Target, an MmcQ/YjbR family DNA-binding protein: MADWYDVARIAAALPETDEQTPRTWRVRKKRIAWERPLRKADLAALGADAPTGDILGVRVSDEGVKLALVADDPAVYFTTPHFDGYPIVLIRLAAIEPDELEELVTEAWLTQAPATLVEKFLADVQ

Starting binder, a nanobody: QVQLQESGGGLVQAGGSLRLSCAAAGRLDINIYIGWFRQAPGKEREFVGTMRFNLGTTYYADSVKGRFIISRDNAKNTVYLQMNSLKPEDTAVYYCAASLALVKKASTIDYWGQGTQVTVSS

The predicted pose of the binder on its target:
């Protein structure tokens, strides 16, 4: 299962990605992943089924991608009404495997990074 | 609307290789993933691997890592599955699959091909 060390390790391997605010990762000022605990309104909306433990917010390319991930693995991926219409998925950090977390955070980076940086990254790793 | 057409299935001895092709037609979203699922007799369709087509990034199920390689031909809108070191447990109907997200459950896939049989004899 994944933890905050895994998130930090994965993000550190991505070009021009930093953690200027604790547990918030950005590529050139664009947020890709961050600690996002459930707030009072989220807990009220989710009720008894509200996930517990550490929660990671991750940027995705659009709301359709978010909904597909939630449908694909609801034990790992979820959302709240606060995020309706936003391209952000929430993750139960303890439920995701480190390899899947790496895929997800790397995909968020590919979405947010400038095209020239993406092209260089892909040329170096392929 | 996306149409997917597989080819290249057949019978092969254990340890052998096959290459499957999936030709994609229609409107391909810039973020489309095109990849492969398989279904062995009496089992559910399982994820094999996929590619974010326009970036070329690939993702694989653990059971096939190191043996199967996904590649593409951009000019033909075609994705390939090179299957090496085949084992009898790789015997299945292989389906080309397309989606707009990196998803791994059959129920979340948007588009399917017709399937092509791969049989690996011992």
């Amino acid at each position: 299962m994944a933890d905050w060390y895994d998130v930090a390790r994965i993000a550190a391997a991505l070009p021009e990605t930093d953690e200027q605010t604790p547990r918030t990762w950005r590529v050139r000022k664009k947020r890709i992943a961050w600690e996002r605990p459930l707030r009072k309104a989220d807990l009220a909306a989710l009720g008894a089924d509200a996930p517990t433990g550490d929660i990671l917010g991750v940027r995705v390319s659009d709301e359709g991608v978010k909904l597909a991930l939630v449908a694909d693995d609801p034990a790992v991926y979820f959302t709240t009404p606060h995020f309706d219409g936003y391209p952000i998925v929430l993750i139960r950090l303890a439920a995701i495997e480190p390899d899947e977390l790496e895929e997800l955070v790397t995909e968020a980076w590919l979405t947010q990074a400038p095209a020239t940086l993406v092209e260089k990254f892909l040329a170096d790793v392929q | 609307q996306v149409q997917l057409q597989e080819s290249g299935g057949g019978l092969v001895q254990a340890g052998g290789s096959l290459r499957l092709s999936c030709a994609a037609a229609g409107r391909l979203d810039i973020n489309i993933y095109i990849g492969w699922f398989r279904q062995a007799p009496g089992k559910e369709r399982e994820f094999v691997g996929t590619m974010r087509f326009n970036l070329g990034t690939t993702y694989y199920a653990d059971s096939v890592k190191g043996r199967f390689i996904i590649s593409r031909d951009n000019a033909k809108n075609t994705v390939y599955l090179q299957m090496n070191s085949l084992k009898p447990e790789d015997t299945a109907v292989y389906y080309c699959a397309a989606s707009l997200a990196l998803v791994k459950k059959a129920s979340t896939i948007d588009y399917w091909g017709q399937g092509t049989q791969v049989t690996v004899s011992s």

The site is mostly helical, with an acidic face (target Asp72, Asp99, Glu100, Glu103 and Glu107) and nonpolar patches around target Ala68 and Leu122. The nanobody's CDR1 and CDR2 loops meet target Glu107, while CDR3 lies against target Asp72. Residues are numbered sequentially along each chain, not by an antibody scheme, and belong to the binder unless marked as the target's. All structures and binding effects here are computed predictions that experiments would have to confirm.

Q: The first trial makes the CDR2 swap p.Leu55Ala in the starting design. How does it fare?

A: It ranks far worse, so Leu55 stays. Leucine rests against target Leu122, whereas the alanine variant cannot be placed reliably on the target. A methyl group is probably too short to reach this nonpolar patch.

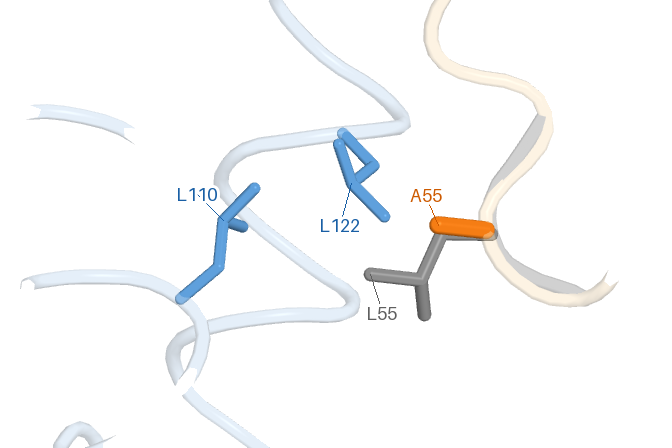
p.Leu55Ala overlaid on the earlier pose, with the old side chain in gray, the new one in orange, and target Leu110 and Leu122 in blue. In every panel, a dashed line is a polar contact in that particular model; the text counts only contacts that most of the models share.

Q: What does p.Arg52Asn + p.Leu55Phe do in CDR2?

A: The modelled interaction gets stronger, and this becomes the best design so far. Arg52's salt bridge to target Glu107 gives way to a hydrogen bond from Asn52 to target Glu103. Where Leu55 met only target Leu122, Phe55 also covers target Thr106, Leu110, Phe121 and Val125.

The binder shifts, bringing Ile30 against target Leu122, Asn31 against target Glu107, and Tyr33 into a hydrogen bond with target Glu103. Tyr59 leaves target Glu107, and Asp62 moves away from the like charge of target Asp99. Broader nonpolar contact and less repulsion may both help, but neither swap can be credited alone.

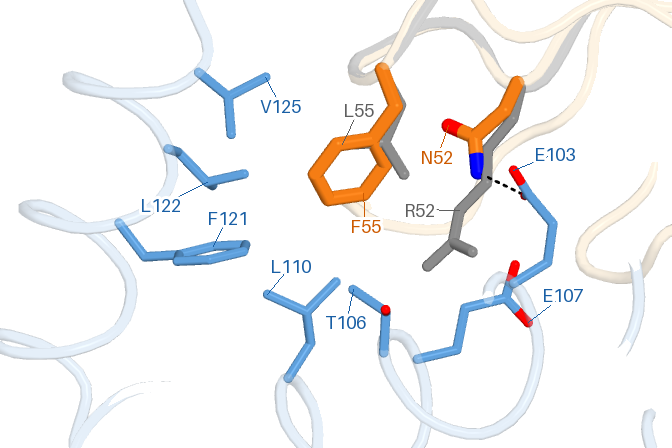
p.Arg52Asn + p.Leu55Phe, with the old binder overlaid on the new pose, near target Glu103, Glu107, Leu110, Phe121 and Leu122.

Q: How does the CDR3 swap p.Val103Ile compare with the best design so far?

A: It ranks far worse and is dropped. Val103 fits against target Ala68, Leu69 and Asp72, but isoleucine touches only the last of these. The space seems to suit a compact side chain, with little room for another carbon.

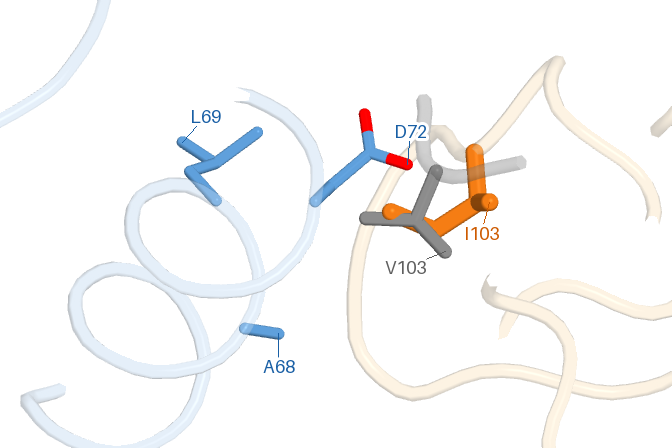
p.Val103Ile beside target Ala68, Leu69 and Asp72.

Q: What happens with p.Lys104Arg, the next position in CDR3?

A: The design ranks better, and the swap is carried forward. Both residues hydrogen-bond through their backbone to target Asp72, but arginine adds a salt bridge to target Glu100. Its longer reach and broad charged tip probably allow the new pairing.

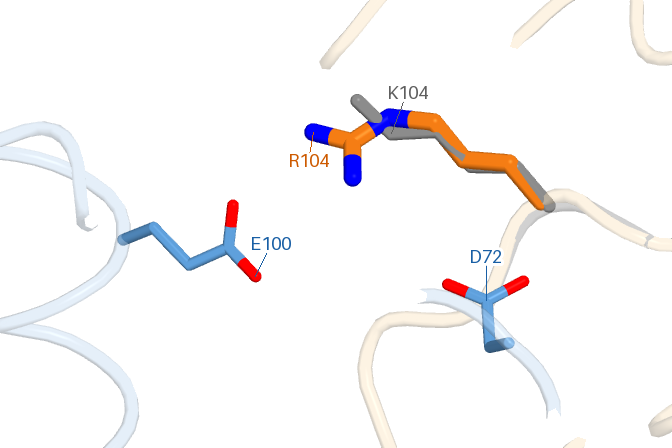
p.Lys104Arg with target Asp72 and Glu100.

Q: In CDR2, what is the effect of p.Asn52Asp?

A: The modelled interaction gets much weaker, and Asn52 is retained. Its amide hydrogen-bonds to target Glu103, while the aspartate variant has no dependable pose. Aspartate is similar in shape, but it lacks the donor group and would likely be repelled by the glutamate.

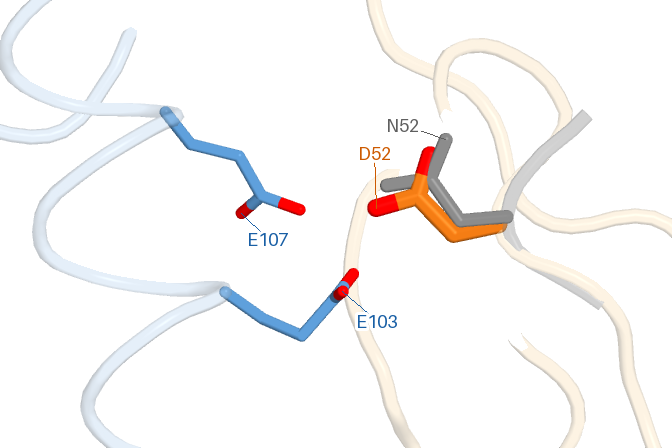
p.Asn52Asp overlaid on the earlier pose, near target Glu103 and Glu107.

Q: Where does the CDR1 pair p.Ile30Val + p.Tyr33Ser rank?

A: About level with the best design so far, which stays. Ile30 touched target Leu110 and Leu122, and Tyr33 hydrogen-bonded to target Glu103 and Glu107. Neither smaller residue keeps a consistent contact, and the binder sits differently. These losses do not explain why the ranking holds.

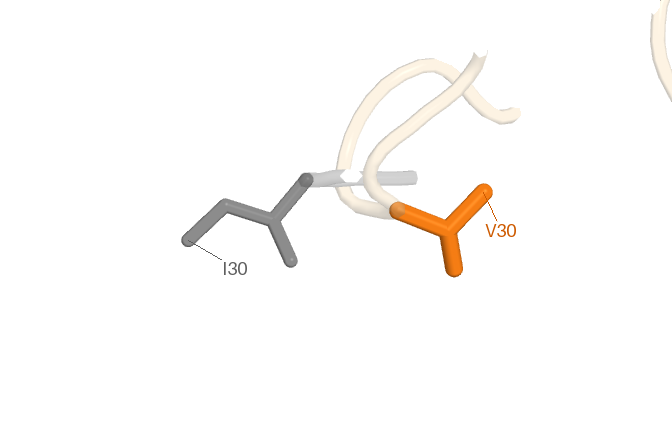
p.Ile30Val, with the old binder overlaid on the new pose and no target residue near enough to draw.

Q: What follows from p.Tyr59Arg + p.Leu102Ala, in CDR2 and CDR3?

A: The pair ranks far worse and is discarded. Tyr59 lay against target Glu103, and Arg59 forms salt bridges with target Glu100 and Glu103. Ala102, however, gives up leucine's contact with target Glu100 and only grazes the surface. Despite some gains elsewhere, Asn52 loses its hydrogen bond, Ile30 leaves target Leu110, and Val103 leaves target Leu69. New charge pairs apparently cannot offset the disturbed fit, though either swap could be responsible.

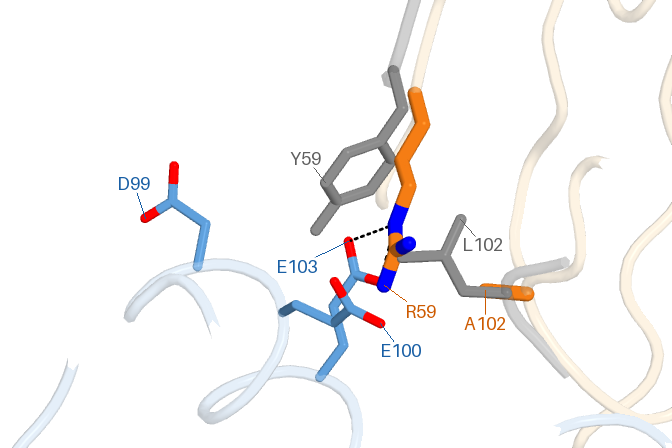
p.Tyr59Arg + p.Leu102Ala near target Asp99, Glu100 and Glu103.

Q: How does the design respond to p.Tyr33Trp + p.Val103Thr, in CDR1 and CDR3?

A: Its modelled interaction becomes far weaker, so neither swap is kept. No reliable pose emerges. Tryptophan is bulkier and lacks the hydroxyl that Tyr33 offers target Glu103 and Glu107, while threonine puts a polar group where Val103 meets target Ala68 and Leu69. Either could be costly.

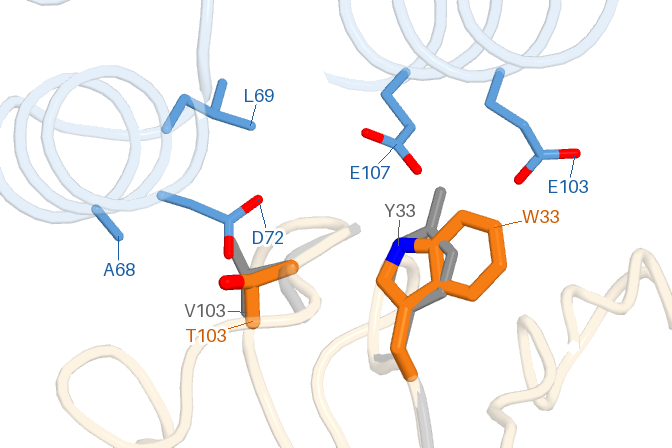
p.Tyr33Trp + p.Val103Thr overlaid on the earlier pose, with target Ala68, Leu69, Asp72, Glu103 and Glu107.

Q: What comes of the adjacent CDR2 swaps p.Asn54Tyr + p.Phe55Leu?

A: They rank better and give the new best design so far. Tyr54 keeps asparagine's backbone hydrogen bond to target Gln126 and adds packing against target Leu122. Leu55 covers less than phenylalanine did, retaining target Thr106 and Leu110. Tyr33 and Tyr59 gain contacts with target Glu103, while Ile30 loses target Leu110. Positions 54 and 55 now share the nonpolar patch, which may suit it better, though their separate effects are unknown.

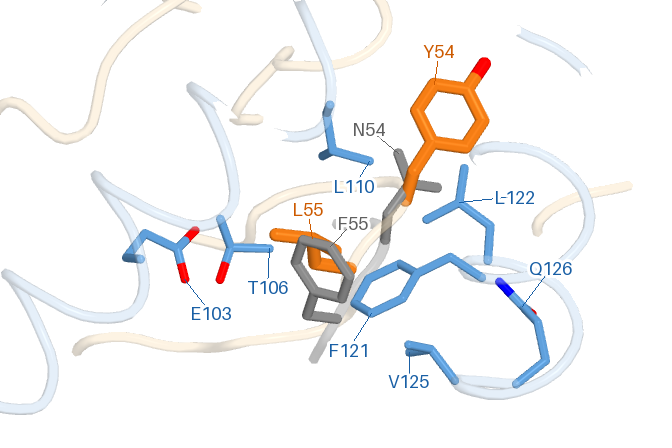
p.Asn54Tyr + p.Phe55Leu with target Thr106, Leu110, Phe121, Leu122, Val125 and Gln126.

Q: How does p.Val103Arg fare in CDR3?

A: It ranks worse, and valine stays. Arginine still touches target Ala68 and Asp72 but misses target Leu69. Tyr59 also loses its hydrogen bond to the backbone of target Asp99, although other contacts appear, including a hydrogen bond from Thr108 to target Asp72. As with isoleucine, a larger residue seems to fit less well.

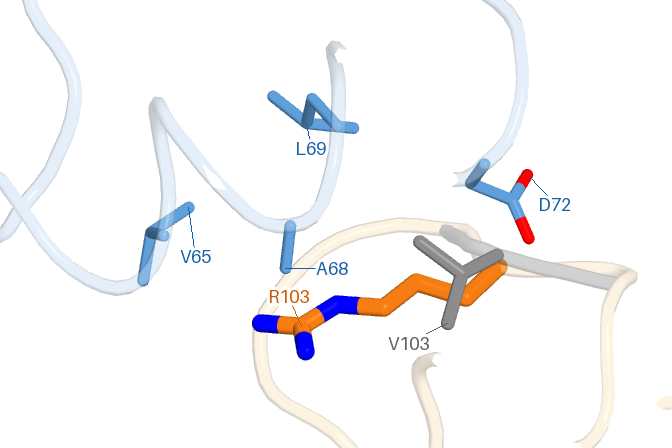
p.Val103Arg near target Val65, Ala68, Leu69 and Asp72.

Q: What does p.Tyr33Val do in CDR1?

A: The modelled interaction weakens sharply, and the swap is rejected. Tyr33 both lies against and hydrogen-bonds to target Glu103 and Glu107; with valine, the binder's placement is uncertain. Losing those contacts plausibly hurts, and the earlier serine variant may have avoided the cost by sitting differently.

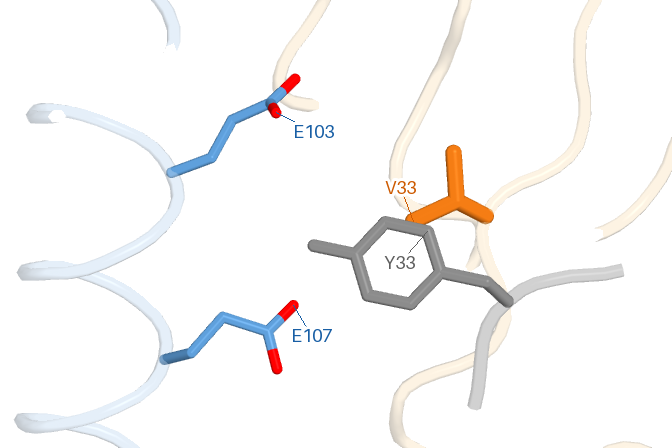
p.Tyr33Val beside target Glu103 and Glu107.

Q: What is the outcome of p.Asn31Asp + p.Thr57Tyr, in CDR1 and CDR2?

A: This trial ranks worse and is set aside. Position 31 trades packing against target Glu107 for a hydrogen bond to target Ser61. Thr57 hydrogen-bonded to target Glu103, whereas Tyr57 bonds to target Glu102 and rests against both glutamates. Val103 also loses target Leu69. Extra negative charge near an acidic surface may be unfavorable, but the trial does not isolate it.

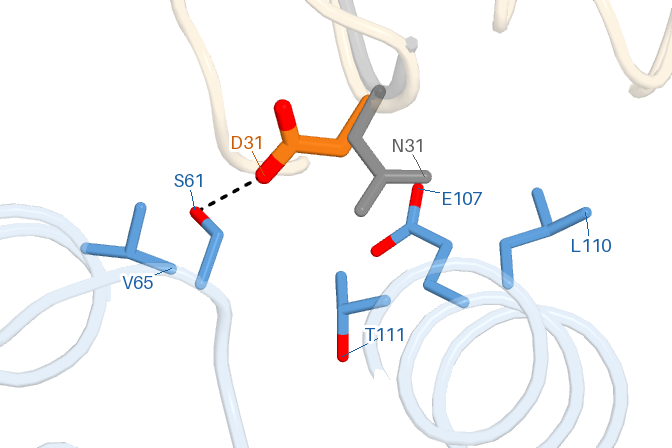
p.Asn31Asp with target Ser61, Val65, Glu107, Leu110 and Thr111.

Q: Where does the CDR2 swap p.Tyr59His leave the design?

A: It ranks about the same, so Tyr59 remains. Histidine preserves the packing and hydrogen bond with target Glu103 but loses the bond to the backbone of target Asp99. Elsewhere, Asn52 loses its hydrogen bond and Asn31 gains one to the backbone of target Glu107. Such exchanges may roughly cancel.

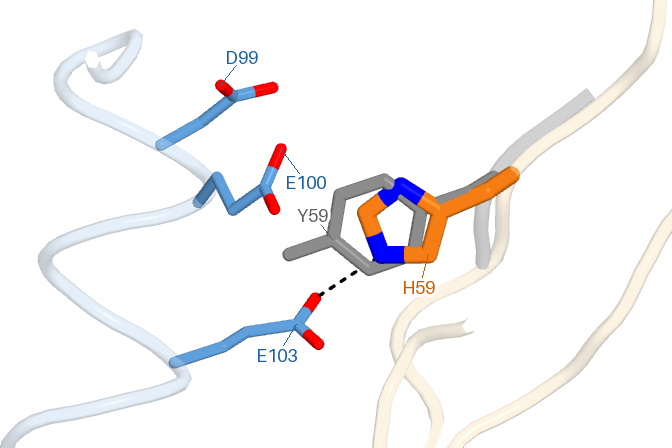
p.Tyr59His near target Asp99, Glu100 and Glu103.

Q: What happens when CDR1 carries p.Asn31Arg + p.Tyr33Phe?

A: The modelled interaction is essentially unchanged, and the pair is not adopted. Phe33 still touches target Glu103 but lacks tyrosine's hydrogen bonds. Arg31 keeps asparagine's contact with target Glu107 and also reaches target Ser61. Set beside the valine result, this suggests that the ring at 33 matters more than its hydroxyl, although Arg31 may be compensating.

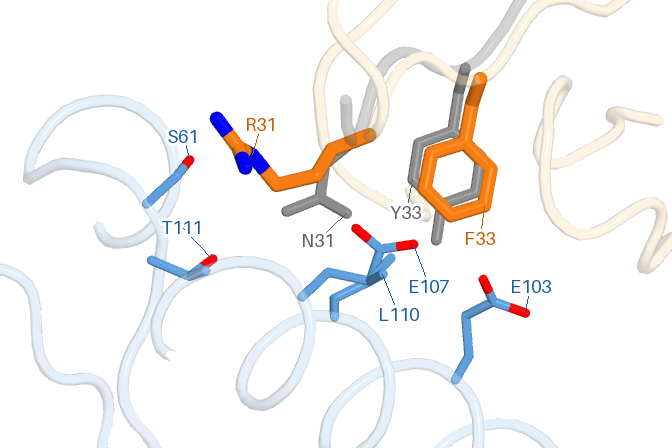
p.Asn31Arg + p.Tyr33Phe with target Ser61, Glu103, Glu107, Leu110 and Thr111.

Q: How does the CDR3 pair p.Leu102Ile + p.Arg104Gly compare?

A: It ranks far worse and is dropped. Leu102 lay against target Glu100 and Arg104 formed a salt bridge with it, but the variant yields no trustworthy pose. Glycine removes the charge and may loosen the loop at target Asp72, though a contribution from isoleucine cannot be excluded.

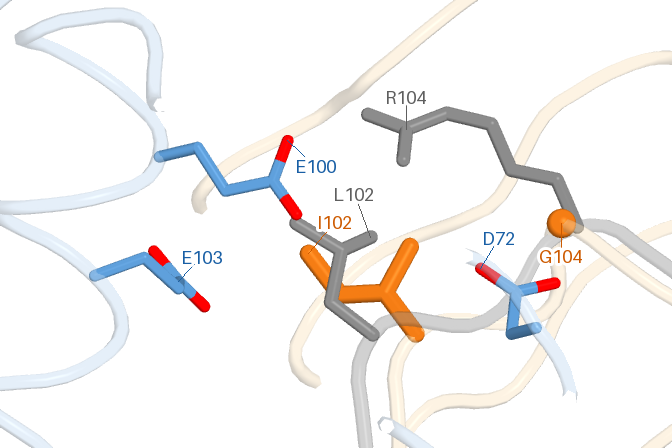
p.Leu102Ile + p.Arg104Gly overlaid on the earlier pose, near target Asp72, Glu100 and Glu103.

Q: What about p.Tyr54Arg + p.Leu102Ile, in CDR2 and CDR3?

A: The ranking hardly moves, and the best design so far stands. Arg54 still meets target Leu122, without the backbone bond to target Gln126, and Ile102 touches target Glu100 as leucine did. Val103 loses target Leu69, so that contact alone seems not to decide an outcome. Isoleucine's apparent tolerance here points to glycine as the likelier problem in the previous trial.

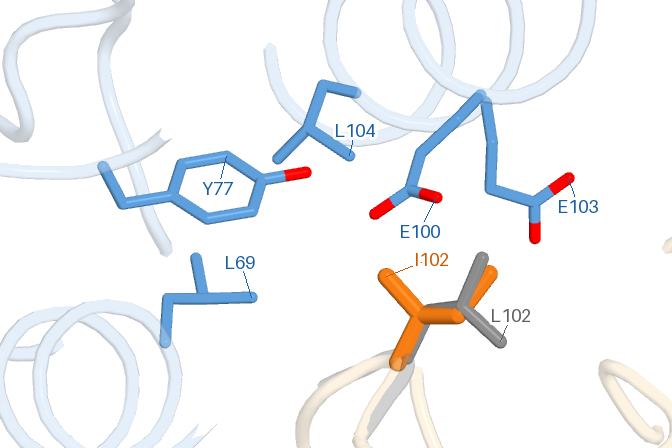
p.Leu102Ile among target Leu69, Tyr77, Glu100, Glu103 and Leu104.

Q: What effect does p.Thr57Lys have in CDR2?

A: The modelled interaction stays about as strong, and Thr57 is kept. Lysine replaces threonine's hydrogen bond to target Glu103 with packing there and a salt bridge to target Asp99. Tyr59 loses its own hydrogen bond to target Glu103, which may offset the gain.

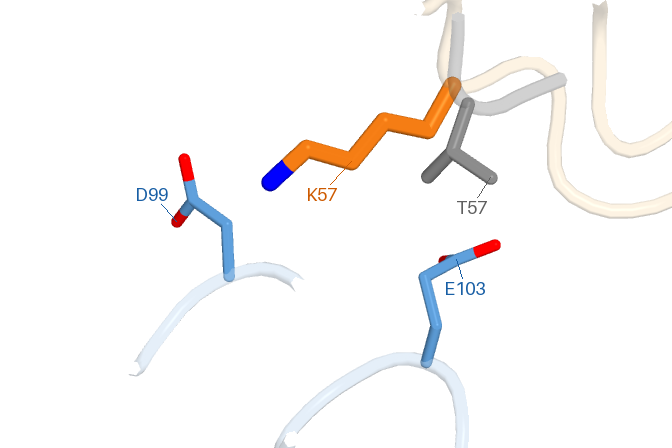
p.Thr57Lys beside target Asp99 and Glu103.

The overall best design carries p.Arg52Asn + p.Asn54Tyr + p.Lys104Arg, with position 55 back at leucine. It ranks far better than the start, and its interface is predicted with confidence.

Final sequence: QVQLQESGGGLVQAGGSLRLSCAAAGRLDINIYIGWFRQAPGKEREFVGTMNFYLGTTYYADSVKGRFIISRDNAKNTVYLQMNSLKPEDTAVYYCAASLALVRKASTIDYWGQGTQVTVSS

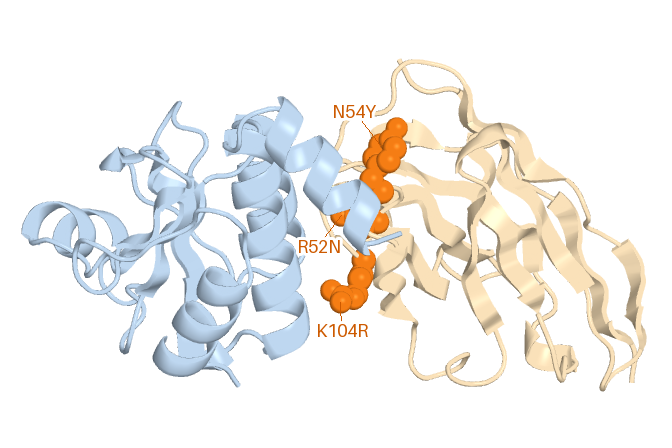
The whole final complex, with the target in pale blue, the binder in pale orange and the side chains that differ from the start as orange spheres.

Against this target, the predictions favor an aromatic ring at binder position 33 and neutral hydrogen-bonding side chains at 52, 57 and 59, gathered around target Glu103 and neighboring Glu107. For the patch around target Leu110 and Leu122, they favor a substantial nonpolar residue at 55, best as leucine alongside Tyr54. In CDR3, they favor compact Val103 against target Ala68 and Leu69, a leucine-sized residue at 102, and Arg104 pairing with target Glu100 while the loop's backbone holds target Asp72.

They disfavor aspartate at 52, alanine at 55, valine at 33, larger residues at 103 and, probably, glycine at 104. Although the site is acidic, a new salt bridge is not enough in itself: positive charge appears to help when the surrounding packing and hydrogen bonds survive.